Researcher: The target is a bacterial DUF3303 domain-containing protein, possibly just one domain of it. Its sequence is: MKFMINWTVHEDKRHEVLQTFGSMTPEDDAAQRGPSMTQIGRWHEPVSGTGVAIVEADSMDTVTAFLLNWNHVCDIEVTPVLDDAETRAVVQSLS

Our starting binder is a nanobody: QVQLQESGGGLVQAGGSLRLSCAASGSILTIFVMGWYRQAPGKQRELVAHSNQFGETSYADSVKGRFTISRDNAKNTVYLQMNSLKPEDTAVYYCNAFASARGSLFKKYWGQGTQVTVSS

Co-folded model of the target and the binder:
Amino acid sequence: MKFMINWTVHEDKRHEVLQTFGSMTPEDDAAQRGPSMTQIGRWHEPVSGTGVAIVEADSMDTVTAFLLNWNHVCDIEVTPVLDDAETRAVVQSLS
Amino acid sequence: QVQLQESGGGLVQAGGSLRLSCAASGSILTIFVMGWYRQAPGKQRELVAHSNQFGETSYADSVKGRFTISRDNAKNTVYLQMNSLKPEDTAVYYCNAFASARGSLFKKYWGQGTQVTVSS
Repeated sequence: MKFMINWTVHEDKRHEVLQTFGSMTPEDDAAQRGPSMTQIGRWHEPVSGTGVAIVEADSMDTVTAFLLNWNHVCDIEVTPVLDDAETRAVVQSLS
Repeated sequence: QVQLQESGGGLVQAGGSLRLSCAASGSILTIFVMGWYRQAPGKQRELVAHSNQFGETSYADSVKGRFTISRDNAKNTVYLQMNSLKPEDTAVYYCNAFASARGSLFKKYWGQGTQVTVSS
């Protein structure tokens, strides 16, 4: 399943979270994400401390476990999403 | 707060072996990555090996096949088994962890370093 993650870093945590991200290697990032979740893409707006990521995981449990490491410093919204092919397949199955 | 304590450095002849240890202590919630960096005189600090909380490992090309990282999650300890040591491996070896601690954000923690000297 694919999930869209939208976050906003809490105003009083914005600088500290940015410094944490700037110190992370790709290996650090992958480790805190875990092997059961794949990051398809991630885009940052670092001035306001917002961003969006698309991830793939077998269940919301995996996504939740990951995000609970961050929700004390961010407001986070999670939305199940489909790509083009997945959406077309669902629509075609209705006929 | 997290503190890292290295041990196991020393002087060894080329072709020899050493095992480094690093224990993490303090108000630890989760340690995502533990690993080793090294710094030779006049050079930049470089990655040697990482191990994540799930047992996945990564090595610098210069040490593959000679060094083995392992991790004991129950003891919050990482080990570096260094075999077939070369004079080029001479450096200060630093333990590193990416972790969350009670009362703070995720951050990287560093040990004080342990000297490894490989003589010809």

Where is the site?

Modeller: It takes in the target's helical residues from E16 to R33 and T62 to W70, along with loop residues such as G34, P35, S36 and V73. Numbering is sequential along each chain, with no antibody scheme. Every structure and binding outcome here is computed, and none is measured.

Each trial is compared with the template, the best design so far. That is initially the starting nanobody, which has no dependable placement on the target.

Researcher: What happens with F54->S in the binder's CDR2 and F98->Y in CDR3?

Modeller: That is a predicted loss. One aromatic ring gives way to a small polar group and the other gains a hydroxyl, but with neither design reliably placed, contacts cannot explain it.

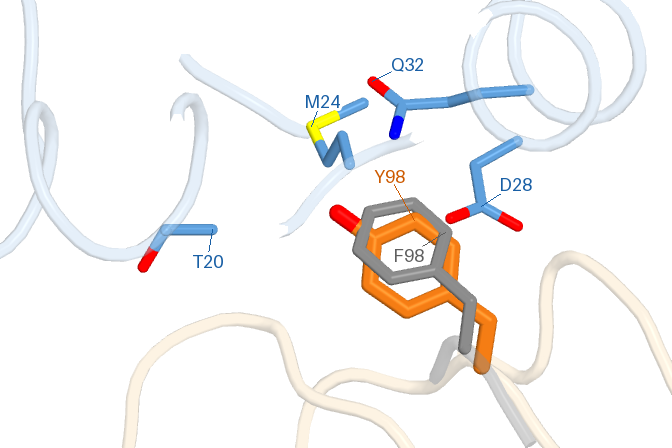
Binder mutation F98->Y is shown with target T20, M24, D28 and Q32; in the close-ups, old side chains are gray, new ones orange and target residues blue. Dashes in these pictures mark polar contacts in a single prediction; the discussion ignores those that don't recur across predictions.

Researcher: And F54->E with L105->F, in CDR3?

Modeller: Predicted binding is about the same. A negative charge at 54 and a ring at 105 leave the placement uncertain.

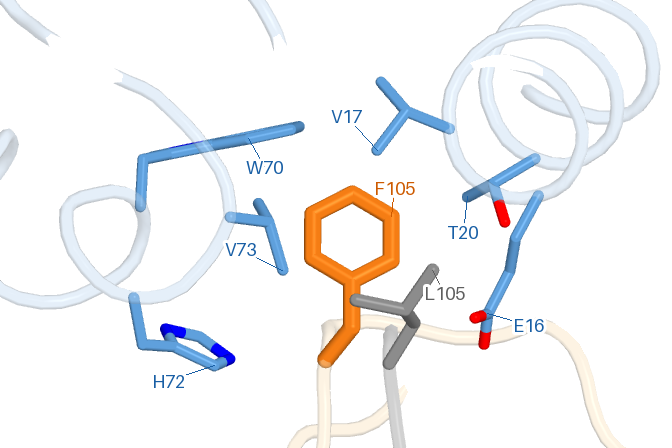
Binder mutation L105->F is shown with target E16, V17, T20, W70 and V73.

Researcher: What about Q53->I in CDR2 with S104->Q in CDR3?

Modeller: There is no real predicted change. An amide is removed from one loop and added to the other, and no clear interface emerges.

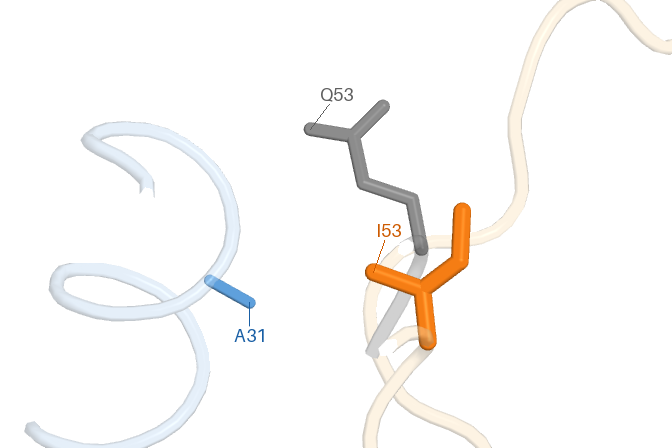
Binder mutation Q53->I is shown with target A31.

Researcher: Suppose we combine F54->L and F98->L.

Modeller: Predicted binding stays level. Both positions remain hydrophobic without their rings, and the nanobody is still unsettled.

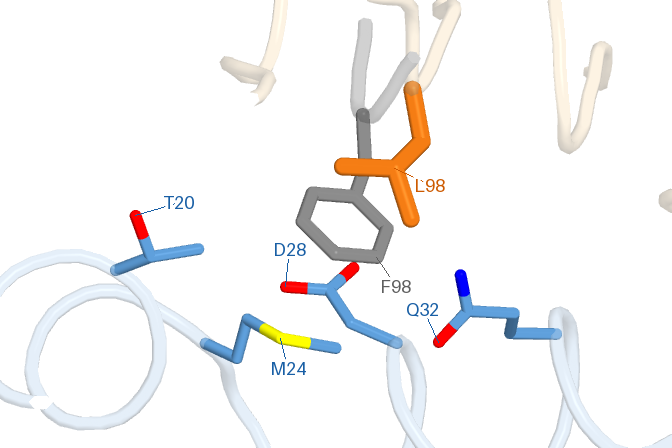
Binder mutation F98->L is shown with target T20, M24, D28 and Q32.

Researcher: How do L105->I and F106->V fare in CDR3?

Modeller: The prediction is essentially unchanged. Both new side chains branch close to the backbone, but there are no trustworthy contacts to compare.

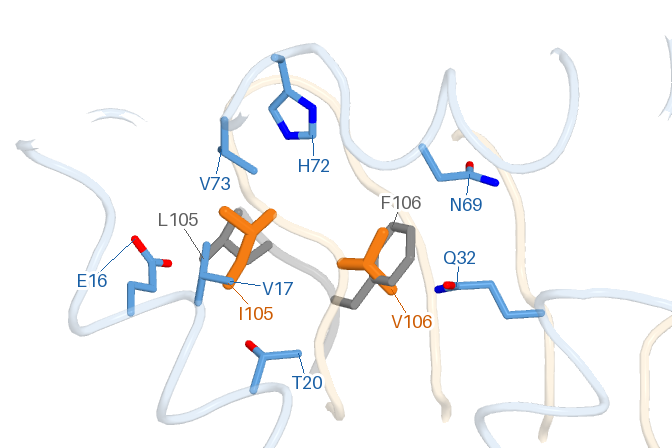
Binder mutations L105->I and F106->V are shown with target E16, V17, T20, Q32 and N69.

Researcher: What of F32->I in CDR1 with N52->D in CDR2?

Modeller: It is predicted to bind more weakly. A ring is lost and an amide becomes an acid, though the uncertain placement leaves the cause open.

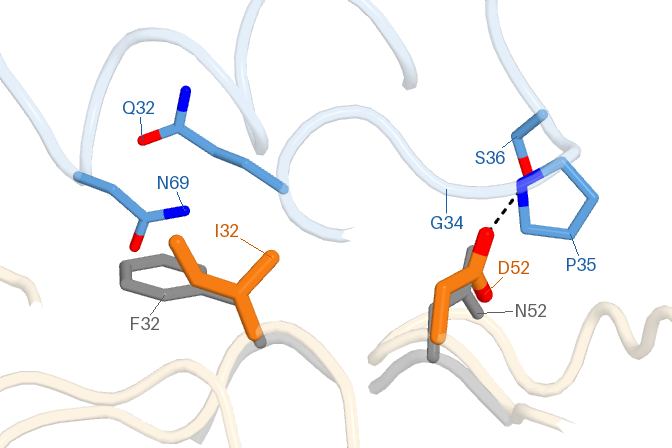
Binder mutations F32->I and N52->D are shown with target Q32, G34, P35 and N69, the old binder laid onto the new pose.

Researcher: And F54->I with E56->S, both in CDR2?

Modeller: That is a poorer predicted binder. The loop gives up a ring and a negative charge, again with no reliable interface to interpret.

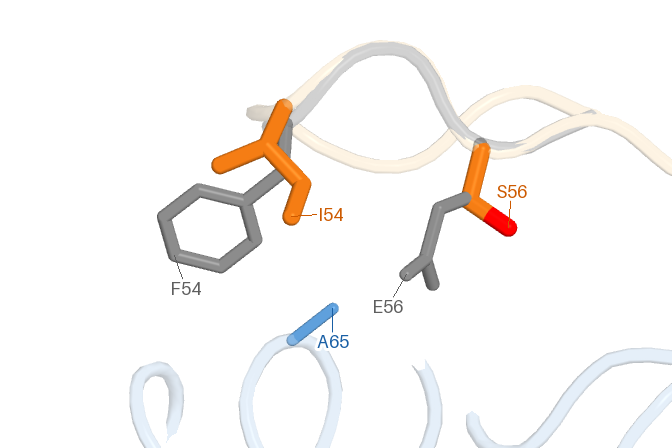
Binder mutations F54->I and E56->S are shown with target A65, the old binder laid onto the new pose.

Researcher: What comes of Q53->Y with K108->N in CDR3?

Modeller: The pair brings a predicted loss. It adds bulk at 53 and removes a positive charge at 108, but no dependable contacts say which matters. The starting nanobody remains the template.

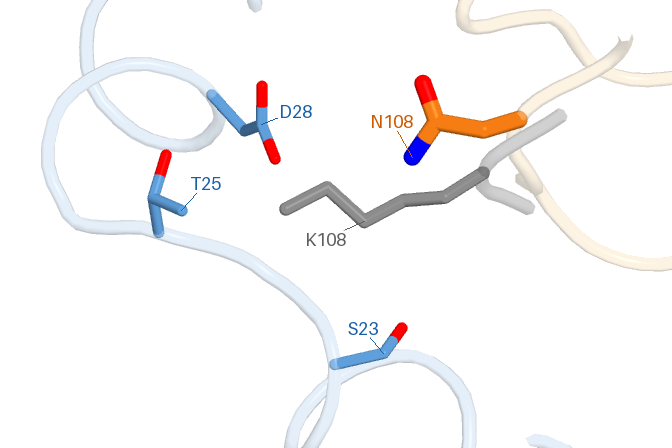
Binder mutation K108->N is shown with target S23, T25 and D28.

Researcher: How about Q53->N with F98->W?

Modeller: That is a large predicted gain, and both mutations enter the template. The nanobody now has a defined placement. Its N53 hydrogen-bonds to target N69, while W98 lies against target M24 and D28 and hydrogen-bonds to D28.

Asparagine is one carbon shorter than glutamine, which may position its amide better. Tryptophan offers both a broad face and an NH donor, plausibly suiting a methionine beside an acid. Since they arrive together, neither can take the credit alone.

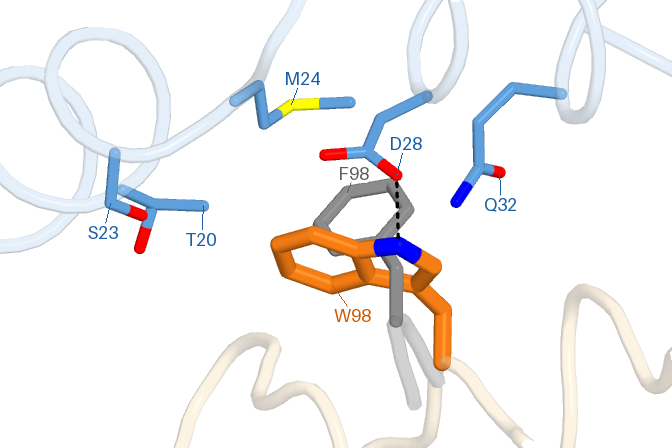
Binder mutation F98->W is shown with target M24, D28 and Q32.

Researcher: On that template, what do L29->D in CDR1 and F54->Y do?

Modeller: The design is predicted to bind more tightly, and both are carried forward. Binder position 29 has no consistent target contact before or after. Y54 keeps the phenylalanine's contacts with target A65 and F66 and adds hydrogen bonding to the backbone of target Q32 and R33, as its hydroxyl allows.

Binder F32 also settles against target Q32, F66 and W70, while binder F106 leaves target T20. The added contacts could explain the gain, but an indirect effect of D29 is possible too.

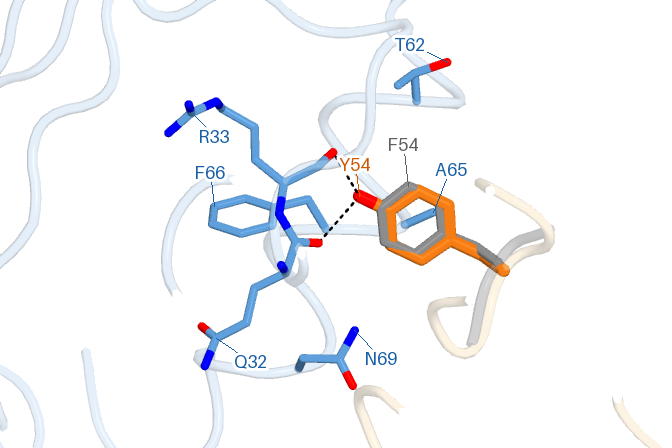
Binder mutation F54->Y is shown with target Q32, R33, A65 and F66.

Researcher: What happens with W98->R and L105->N?

Modeller: The result is a large predicted loss. R98 forms salt bridges with target E27 and D28, but lacks tryptophan's contact with M24. L105 had nestled among target E16, V17, T20, W70 and V73, with its own backbone hydrogen-bonded to E16. N105 merely grazes target Q19 and T20.

Binder F106 picks up target M24 and D28, but binder F32 loses target F66 and W70, and binder Y54 loses its bond to target Q32. My inference is that new charge pairs cannot repay the lost hydrophobic burial, though the two mutations are not separated.

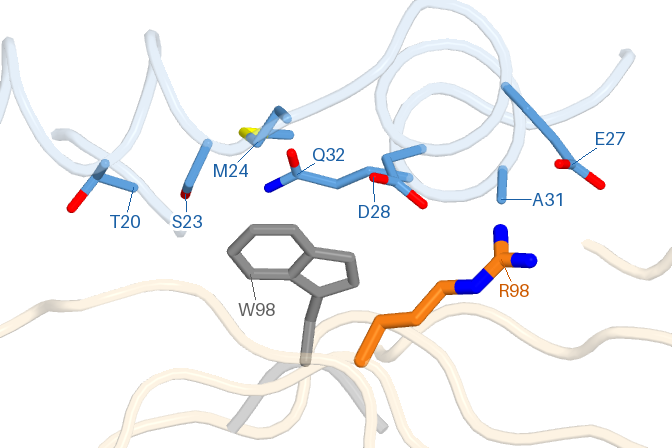
Binder mutation W98->R is shown with target M24, E27 and D28.

Researcher: And V33->L in CDR1 with T57->S in CDR2?

Modeller: This is a poorer predicted binder. Binder V33 sits against target A31 and Q32, whereas the longer leucine meets D28 and A31. Position 57 only brushes target P35 either way.

Binder F32 exchanges target F66 for M24, binder W98 reaches target S23, and the framework's Y37 loses a hydrogen bond to target E27. Leucine may be too long for this spot on the helix, although serine could contribute.

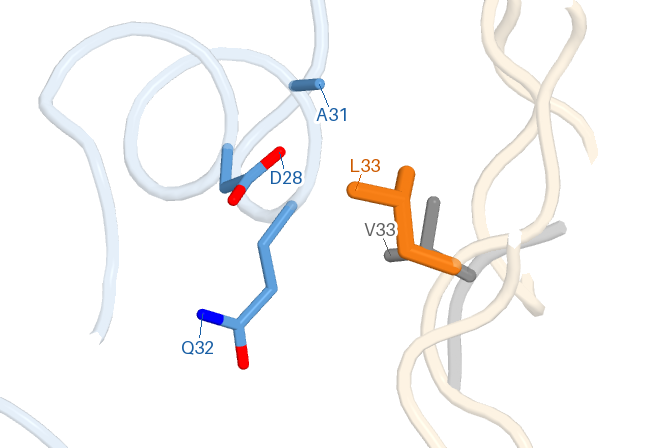
Binder mutation V33->L is shown with target D28, A31 and Q32.

Researcher: What about Y54->K with E56->Q?

Modeller: It is predicted to bind much more weakly, and the placement becomes unreliable. Binder Y54 had covered target A65 and F66 and bonded to the nearby backbone. Binder E56 had lain along target G34, P35 and S36, hydrogen-bonding to both the backbone and side chain of S36.

Lysine lacks a flat hydrophobic face, and glutamine is a weaker hydrogen-bond acceptor than glutamate. Either change could undo CDR2's hold.

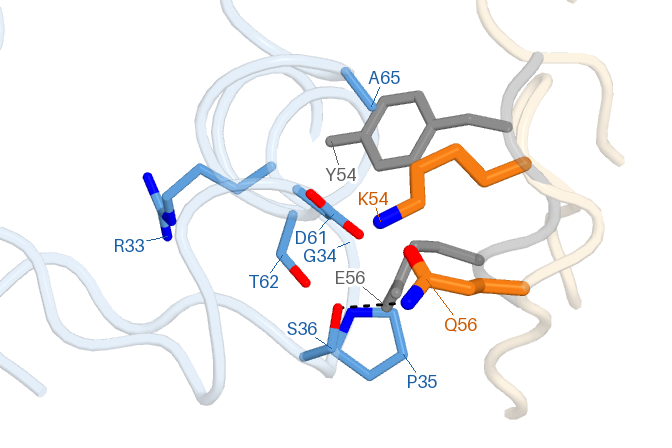
Binder mutations Y54->K and E56->Q are shown with target R33, G34, P35, S36 and A65.

Researcher: How do the binder mutations F32->Q and F106->H turn out?

Modeller: They give a large predicted loss. Binder F32 had touched target Q32, F66, N69 and W70, and its replacement keeps only N69. Binder F106 had touched target N69 and W70, and histidine keeps only W70.

CDR2 loosens as well: binder N52 loses its bond to the target's Q32 backbone, and binder E56 loses target G34 and the S36 backbone bond. More polar side chains probably cover this partly aromatic surface less well.

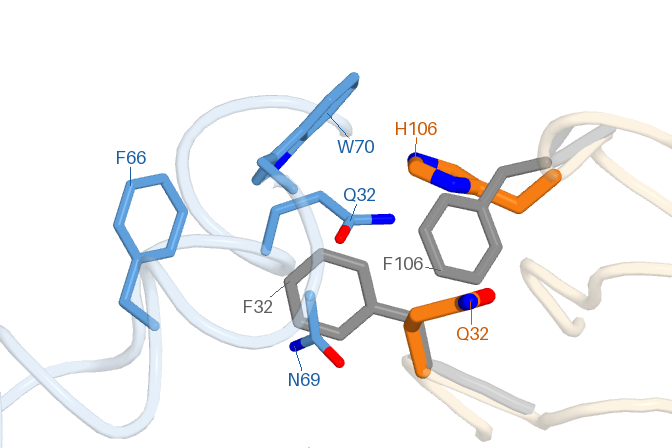
Binder mutations F32->Q and F106->H are shown with target Q32, F66, N69 and W70.

Researcher: What follows from Y54->F with W98->Q?

Modeller: A predicted gain follows, and this becomes the template. Binder F54 gives up tyrosine's backbone hydrogen bonds but stays against target A65 and F66. Q98 still touches target D28, drops M24, and hydrogen-bonds to target Q32 instead of D28.

Binder F106 moves off target N69 and onto T20, M24 and D28, so the smaller glutamine may make room for that ring. The design comes out ahead even though binder F32 loses target F66 and binder Y37 loses its bond to target E27. Neither mutation is isolated, but the hydroxyl at 54 appears dispensable here.

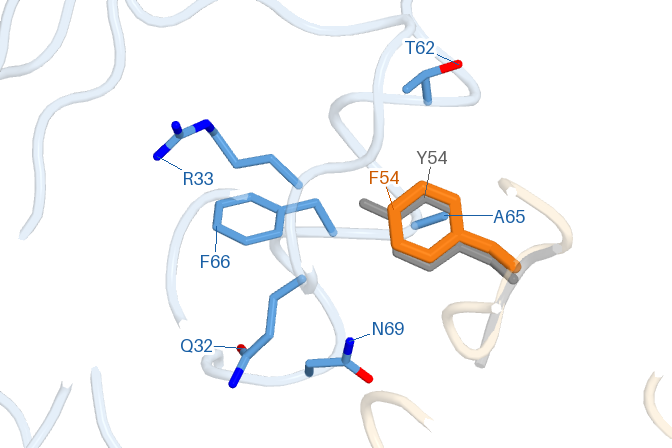
Binder mutation Y54->F is shown with target Q32, R33, A65 and F66.

Researcher: And V33->G with N52->Q?

Modeller: That is a far poorer predicted binder, with no dependable placement. Glycine removes the side chain that rested on target A31 and Q32. Binder N52 had hydrogen-bonded to the target's Q32 backbone, and a longer amide may overshoot it. Both mutations disturb the same stretch of helix, and either could be responsible.

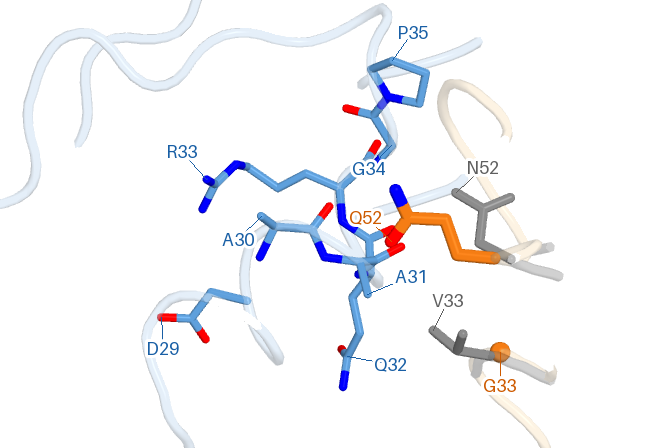
Binder mutations N52->Q and V33->G are shown with target A31, Q32 and R33, the variant laid onto the earlier design's pose.

Researcher: What about V33->L with N53->K?

Modeller: The pair is predicted to bind much more weakly. Binder L33 keeps target A31 but loses Q32, and K53 only skims target N69, where asparagine had made a hydrogen bond.

The nanobody shifts. Its H50 leaves target A31 and bonds to E27, and its F54 reaches target G34 and P35. Binder F32 loses target W70, and binder N52 loses its backbone partner. Both trials with L33 are predicted losses, which suggests valine fits better, though each includes another mutation.

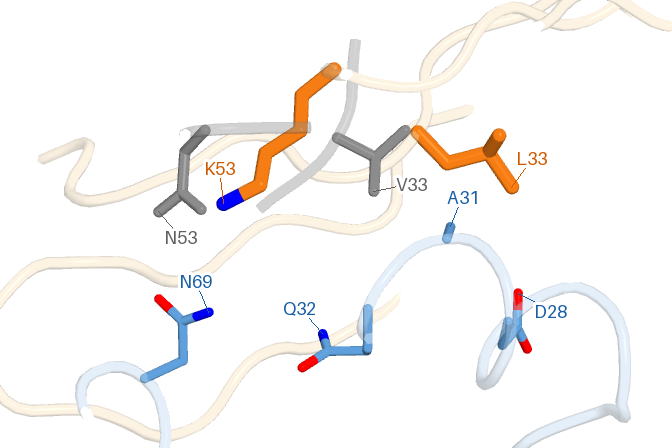
Binder mutations V33->L and N53->K are shown with target D28, A31, Q32 and N69.

Researcher: Which design is best overall?

Modeller: It is the template formed by Y54->F and W98->Q, a far better predicted binder than the start, with a confidently modelled interface. Its net mutations are L29->D, Q53->N and F98->Q, and its sequence is: QVQLQESGGGLVQAGGSLRLSCAASGSIDTIFVMGWYRQAPGKQRELVAHSNNFGETSYADSVKGRFTISRDNAKNTVYLQMNSLKPEDTAVYYCNAQASARGSLFKKYWGQGTQVTVSS

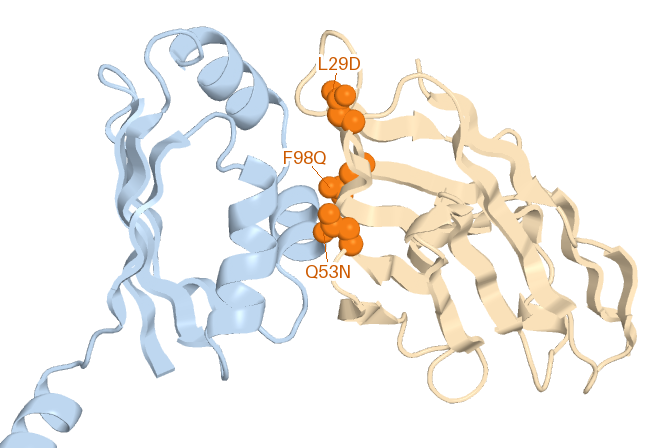
The whole final complex is shown with the target pale blue, the binder pale orange and the side chains that differ from the start as orange spheres.

Researcher: So what does this target want from a binder?

Modeller: The predictions favor hydrophobic cover across its helices. That means aromatic rings at binder 32 against target Q32, N69 and W70, at 54 against A65 and F66, and at 106 against T20, M24 and D28. Leucine suits binder 105, against target E16, V17 and T20. A compact valine suits binder 33, against target A31 and Q32, with binder H50 also touching A31.

They also favor polar groups of the right reach: binder N52 to the target's Q32 backbone, N53 to target N69, E56 to target S36, Q98 to target Q32, and K108 in a salt bridge with target D28. Tryptophan is also accommodated at 98.

The predictions argue against making the hydrophobic positions polar, resizing V33, lengthening N52 or N53, neutralizing E56, or trading buried surface for salt bridges. Because every trial pairs mutations, each single-position preference remains an inference.